Tuning a minibinder against a DUF4242 protein

The target is a DUF4242 domain-containing protein from Rhodobacterales.

Target sequence: MARKTFLAIHTYKSELAKKNTFESLKNTVRTDYEWADRWNFPKVQCIATWVGTDDFFFCHWEAETEEDIMTTLTENGLDENLITVAYPIIMHINKNECSGRDPYQVWADVKV

Starting binder sequence: MSKREEREALIFLRYAYTLFRRAIEEDDDDDEVSEEDIEEFIEEAEEFLEERGIPPDTDQFDYAEMVEHLRELYRRRR

Modelled complex:
């Protein structure tokens, strides 16, 4: 099965959940290499995370389905503190991976 | 309502809470956000959850904590 790109929106169930998440991650992930290894599973991997100063953080996931992402979060205990929805991405542009394609052609190919 | 739709609704509520909290925090003169505005937000949030069948004591979002936090932020301005 082909993997798809997802953008996950994560937020916290409570202020306590936010504190617990930061404390847990700080205690278990000391480097970004450790972060990358933590979220690299056979069917699901997190490629990037963007953590803002507010109550949200966003993640680039590669997975076959949103359910695979949600199952992975649950199996790793993150579901206790986070509320997550992942949206399939039909186009993303990385300036280091340009190919000269029309980035909006994908919209012509997708039916609503 | 599906579980996914419930999560989307809760994310929206969290976002609305974040915006309102920032409005309280950025109200440097303490004259733009009133106690009535806070209570109206709380009432609207409760109605939003009720319309969607999400109980306020769900383990998927600590609604009571949100309410207490907003009220405390307002009180600390005084």
């Amino acid at each position: 099965m082909a993997r798809k790109t997802f953008l996950a929106i994560h937020t916290y169930k409570s202020e306590l959940a936010k504190k617990n998440t930061f404390e847990s991650l700080k205690n278990t992930v000391r480097t970004d290499y450790e972060w990358a290894d933590r979220w690299n599973f056979p069917k699901v991997q997190c490629i990037a995370t963007w953590v803002g100063t507010d109550d949200f953080f966003f993640c680039h996931w590669e997975a076959e389905t949103e359910e695979d992402i949600m199952t992975t979060l649950t199996e790793n205990g993150l579901d206790e503190n986070l509320i997550t929805v992942a949206y399939p991405i039909i186009m993303h542009i990385n300036k280091n991976e340009c190919s000269g394609r029309d980035p909006y052609q994908v919209w012509a190919d997708v039916k609503v | 309502m599906s579980k996914r739709e419930e999560r989307e609704a809760l994310i929206f509520l969290r976002y609305a809470y974040t915006l309102f909290r920032r409005a309280i925090e950025e109200d440097d003169d303490d004259d733009e956000v009133s106690e009535e505005d806070i209570e109206e937000f709380i009432e609207e949030a409760e109605e939003f959850l009720e319309e969607r069948g999400i109980p306020p004591d769900t383990d998927q979002f600590d609604y009571a904590e949100m309410v207490e936090h907003l009220r405390e932020l307002y009180r600390r301005r005084r």

Every structure and every effect on binding described here is a computer prediction, not a measurement.

What does R21→K, in the binder's first helix, do? It is expected to enhance affinity, and this candidate becomes the incumbent, the design on which further mutations are made. Lysine keeps arginine's salt bridges to target E15 and D55, so the contacts do not explain the gain.

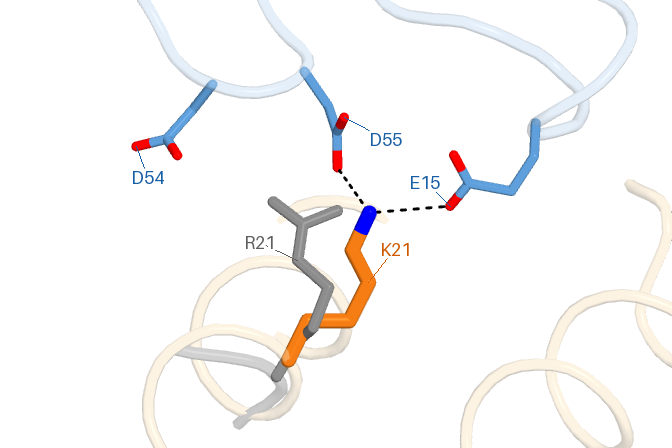
R21→K beside target E15, D54 and D55, with the old side chain gray, the new one orange and target residues blue. The close-ups each come from a single predicted structure, whose polar contacts are dashed; the description keeps to bonds found in a majority of the models.

How does R14→L fare in the same helix? The prediction is a large drop in affinity. Arginine pairs with target E15 and D55, hydrogen bonds to the Y12 backbone and rests against T11 and F56. Leucine can supply neither charge nor side-chain hydrogen bonds, which may be why this candidate cannot be placed reliably.

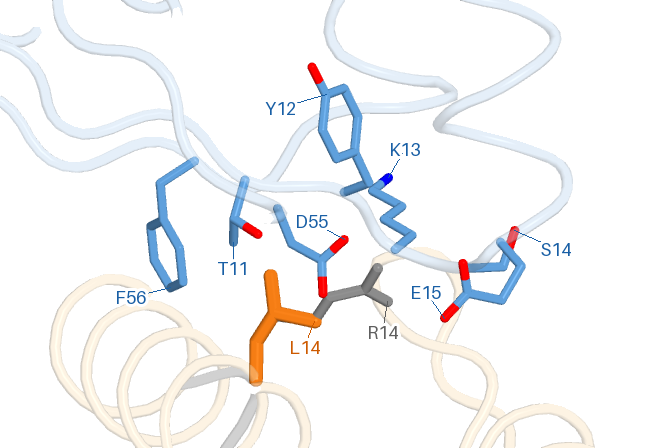
R14→L overlaid on the incumbent's pose, near target T11, Y12, E15, D55 and F56.

What about R7→H, earlier in that helix? It is expected to reduce affinity. Histidine still touches target I83 and bonds to the T84 backbone, but gives up arginine's salt bridge to E66 and its contact with M70. The shorter, mostly neutral ring probably cannot span this site.

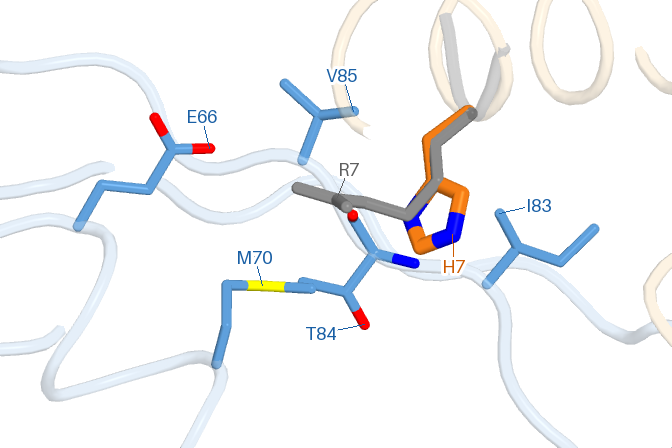
R7→H with target E66, M70, I83 and T84.

And R7→M? Predicted affinity falls here too. Methionine keeps only the contact with target I83, suggesting that a long, greasy chain cannot replace arginine's charged, hydrogen-bonding tip.

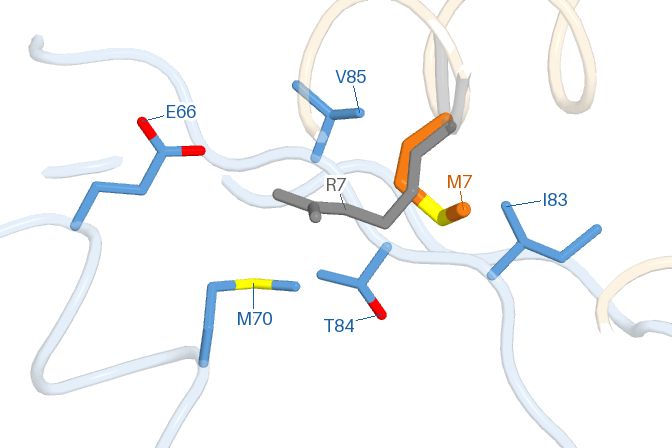
R7→M beside target E66, M70, I83 and T84.

What happens with I11→V, midway along the first helix? It is expected to reduce affinity. Isoleucine lies against target strand residues I83, T84 and V85, whereas the smaller valine touches target T11 instead. Binder R14 also loses its hold on target E15 and F56, so the trim may unsettle its neighbors.

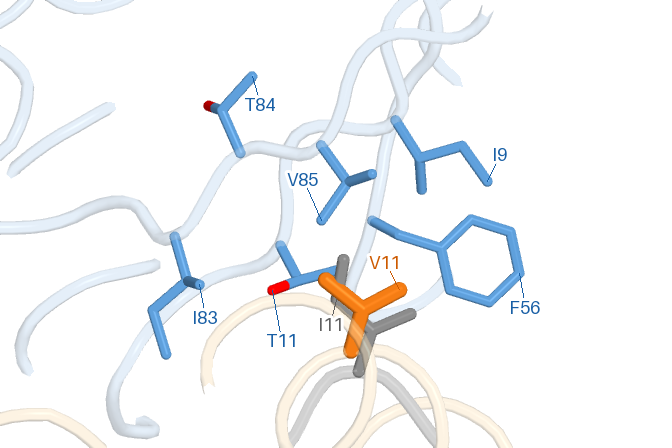
I11→V among target T11, I83, T84 and V85.

What if I11→V comes with R14→D and Y17→H in the first helix and F61→Y in a loop? Modelled affinity declines. Valine touches target I9 and I83, and the new tyrosine leans on target K13 and I83. However, position 17 loses its hydrogen bond to target E15, and the aspartate puts a negative charge beside target D55. Repulsion is a plausible cause, though this candidate cannot isolate it.

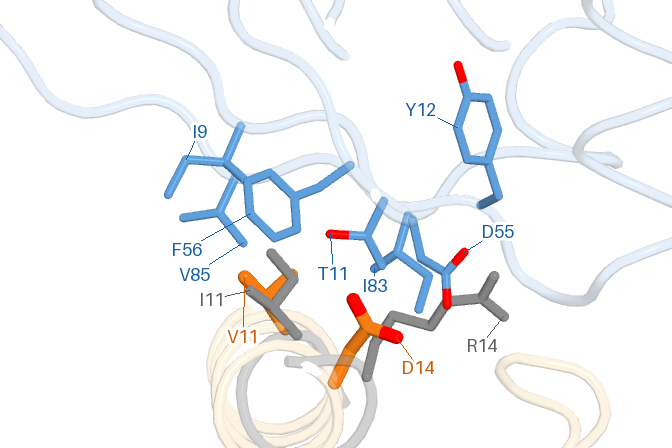
R14→D and I11→V near target I9, T11, D55 and I83.

How about I11→V, Y15→M and T18→S in the first helix, with Q60→E in the loop? Together they are expected to enhance affinity, and all four join K21 in the new incumbent. Valine now reaches target I9 and T11 as well as I83, T84 and V85. Methionine keeps tyrosine's contact with target F56 and adds I9.

Serine bonds to the backbone of target D55 and touches F56, which binder L19 now reaches too, while position 60 loses its hydrogen bond to target K13. The helix seems to settle more fully onto the hydrophobic strands. Since valine alone was unfavorable, the credit belongs to the combination.

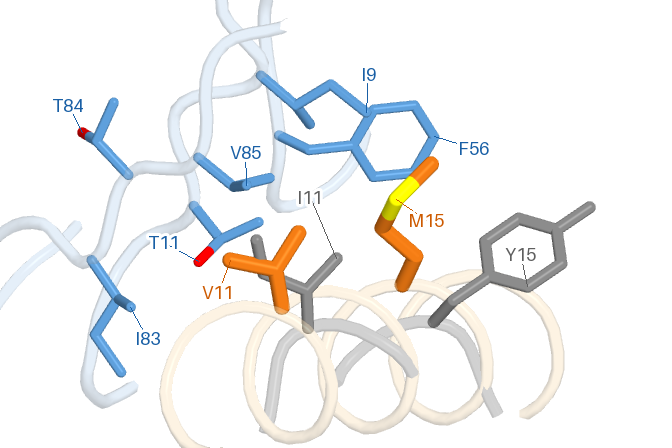
I11→V and Y15→M with target I9, T11, F56, I83 and V85.

What comes of R7→S and L10→M in the first helix, plus E65→D and H69→Y in the third? The set is expected to reduce affinity. Positions 10 and 69 keep their partners, but serine loses target E66 and M70 and only grazes I83 and T84. The aspartate sits near the like-charged target E15. Either change could contribute.

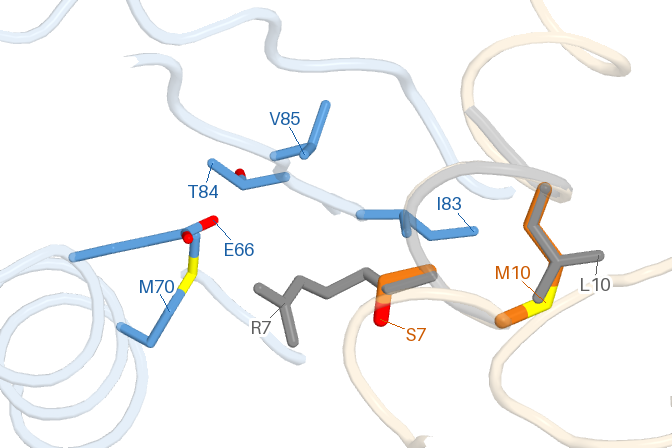
R7→S and L10→M beside target E66, M70, I83 and T84.

Does L19→H, in the first helix, make a difference? Predicted affinity is about the same, and the incumbent stays. Leucine touches target F56, while histidine finds no lasting partner. That contact may be dispensable, or offset by a new hydrogen bond from binder S18 to target D54.

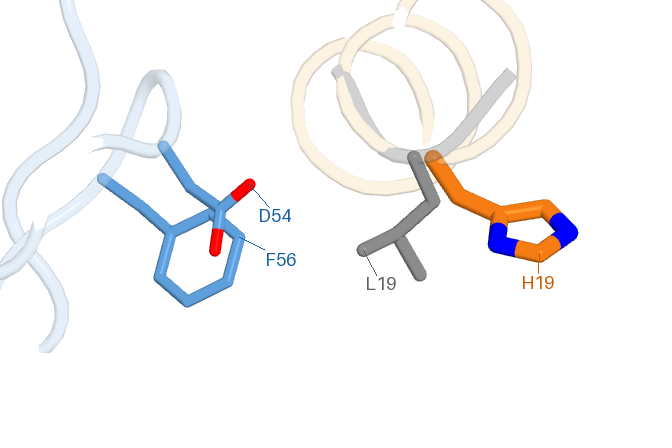
L19→H near target D54 and F56.

What does V11→F do? It is expected to reduce affinity sharply. Valine nestles among target I9, T11, I83, T84 and V85, but with phenylalanine no dependable binding arrangement emerges. The ring is probably too bulky for that space.

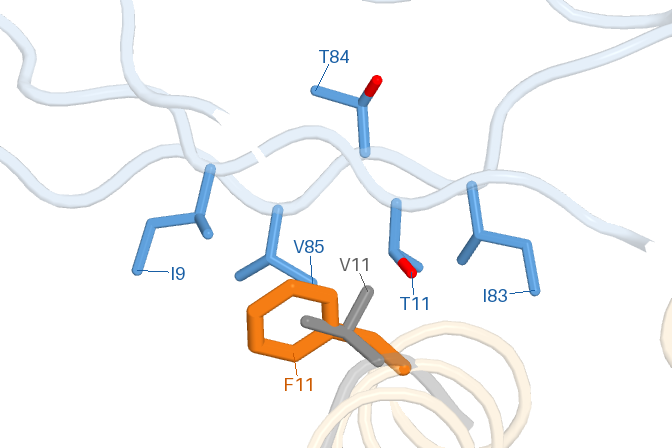
V11→F among target I9, T11, I83, T84 and V85.

How do R4→K, E8→V, L10→W and R14→D fare together in the first helix? Computed affinity drops steeply, and the binder's placement becomes uncertain. In the incumbent, R4 pairs with target E66, E8 hydrogen bonds to target Y87, L10 touches target I83, and R14 pairs with target E15 and D55. With all of these altered, no single mutation can be blamed.

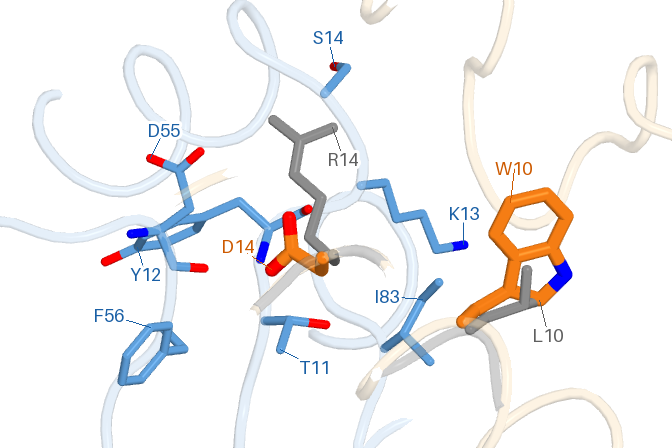
R14→D and L10→W overlaid on the incumbent's pose, near target T11, D55, F56 and I83.

What about R14→Y, M15→F and S18→E in the first helix, with E60→W in the loop? This candidate is also expected to reduce affinity greatly, and it yields no trustworthy complex. Plausibly, it suffers from losing R14's charge, crowding target I9 and F56, or placing glutamate by target D55.

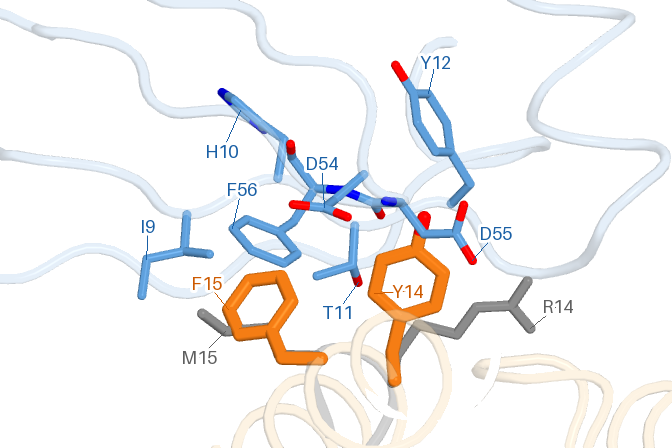
R14→Y and M15→F overlaid on the incumbent's pose, near target I9, T11, D55 and F56.

What is the effect of R7→P? Predicted affinity goes down. Proline loses the salt bridge to target E66 and the hydrogen bond to T84, and merely brushes the strand. It can also distort helices, but every replacement tried here shares the loss of target E66 and M70, making that the likelier common cause.

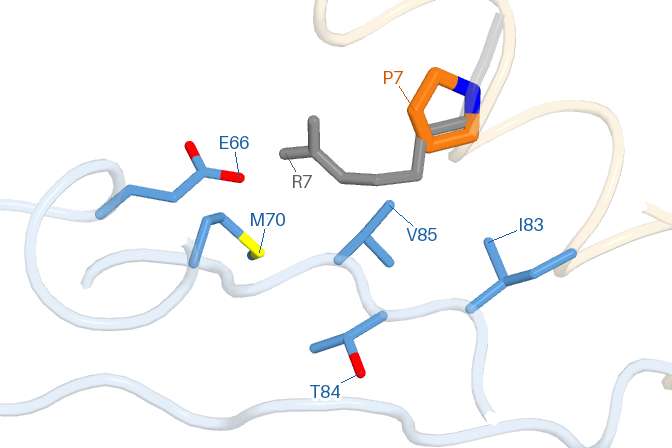
R7→P with target E66, M70, I83 and T84.

How does V11→Y turn out? A large reduction in affinity is expected. Tyrosine gains a hydrogen bond to target Y87 but leaves I83 and T84, and binder E8 stops resting against target V85 and Y87. As with phenylalanine, the ring appears too large.

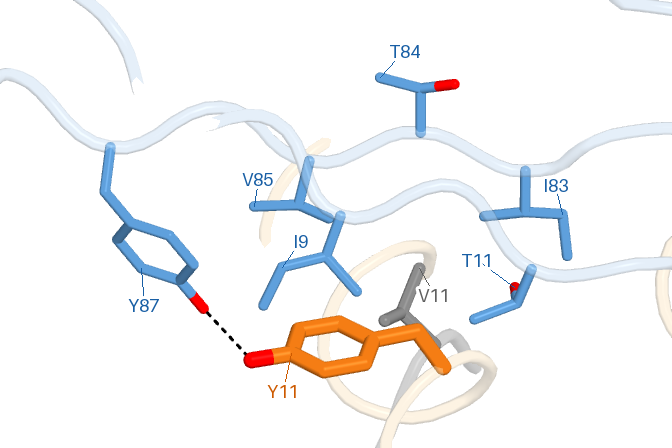
V11→Y among target I9, T11, I83, V85 and Y87.

What does D59→E do in the binder's loop? It is expected to enhance affinity and is carried into the incumbent. Both side chains only skim target K13, so the contacts offer no clear reason.

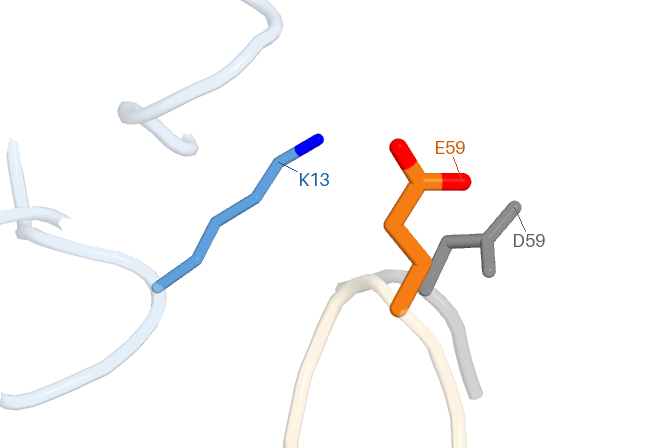
D59→E near target K13.

What about H69→N in the third helix? Affinity is expected to stay about level, so histidine remains. It lies against target E15, which asparagine scarcely reaches, suggesting that this contact contributes little.

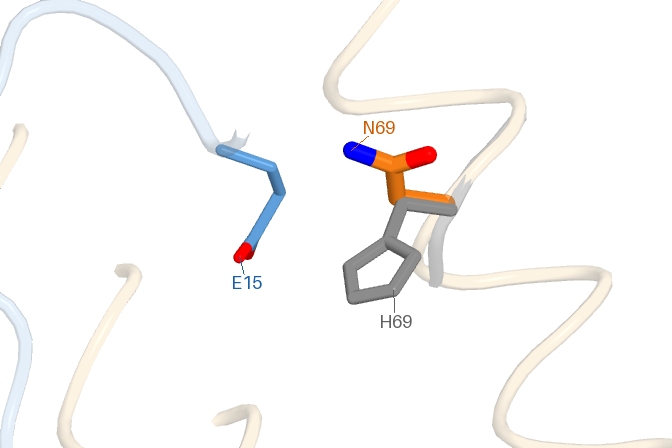
H69→N beside target E15.

How does S18→R fare in the first helix? It is expected to reduce affinity substantially. Arginine forms salt bridges with target D54 and D55, but serine's bond to the D55 backbone disappears, and binder positions 18 and 19 both lose target F56. A close fit, available to serine or threonine, seems to matter more here than complementary charge.

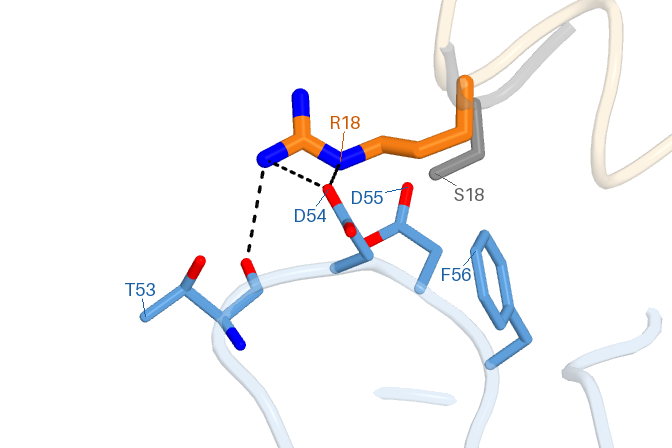
S18→R with target T53, D54, D55 and F56.

Does P56→K, in the binder's loop, change anything? Predicted affinity is essentially unchanged, and proline is kept. Neither residue makes sustained contact with the target, which fits the neutral result.

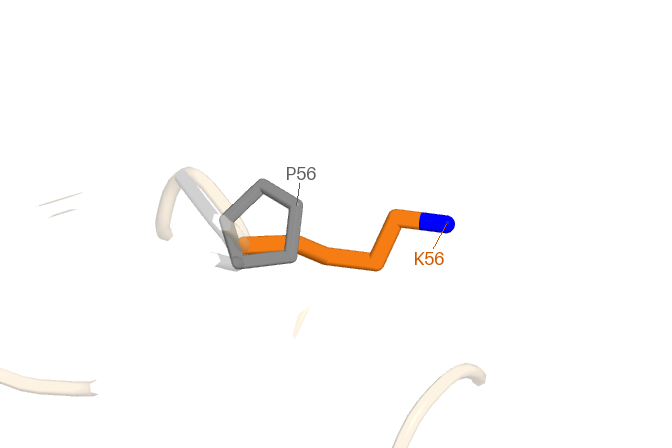
P56→K, with no target residue close enough to draw.

The best design overall carries I11→V, Y15→M, T18→S, R21→K, D59→E and Q60→E. Its interface is modelled with confidence, and its predicted affinity is far above that of the starting binder.

Final binder sequence: MSKREEREALVFLRMAYSLFKRAIEEDDDDDEVSEEDIEEFIEEAEEFLEERGIPPDTEEFDYAEMVEHLRELYRRRR

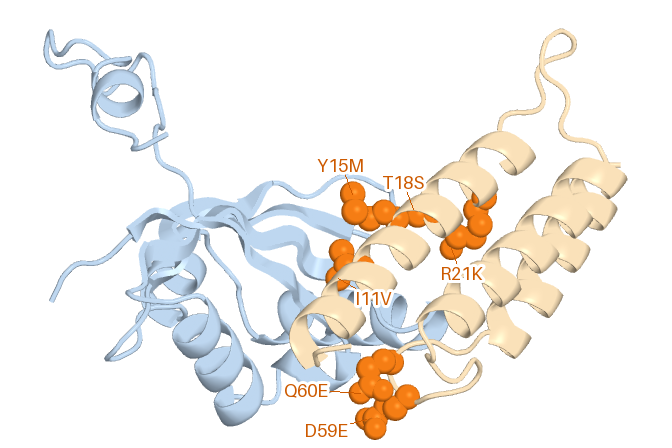
The final complex, with the target pale blue, the binder pale orange and the mutated side chains as orange spheres.

The predictions favor a helix that lays compact hydrophobic side chains across the target's strands and offers positive charges to the acidic residues on either side. Binder position 11 suits a branched aliphatic residue: isoleucine in the starting context, or valine when accompanied by M15, S18 and E60. Binder L10 covers target I83, M15 covers target I9 and F56, and a small polar residue at 18 fits against target D55. Glutamate is favored at binder position 59, for no evident structural reason.

Arginine is favored at binder position 7, where it links target E66 with the T84 backbone, and at 14, where in the final design it bonds to the backbone of target Y12 and K13. At one end of the helix, R4 and E8 engage target E66 and Y87. At the other, K21 and R22 meet target E15, D54 and D55. The predictions argue against replacing R7 or R14, putting an aromatic ring at 11 or arginine at 18, and, less directly, adding negative charge beside target D55.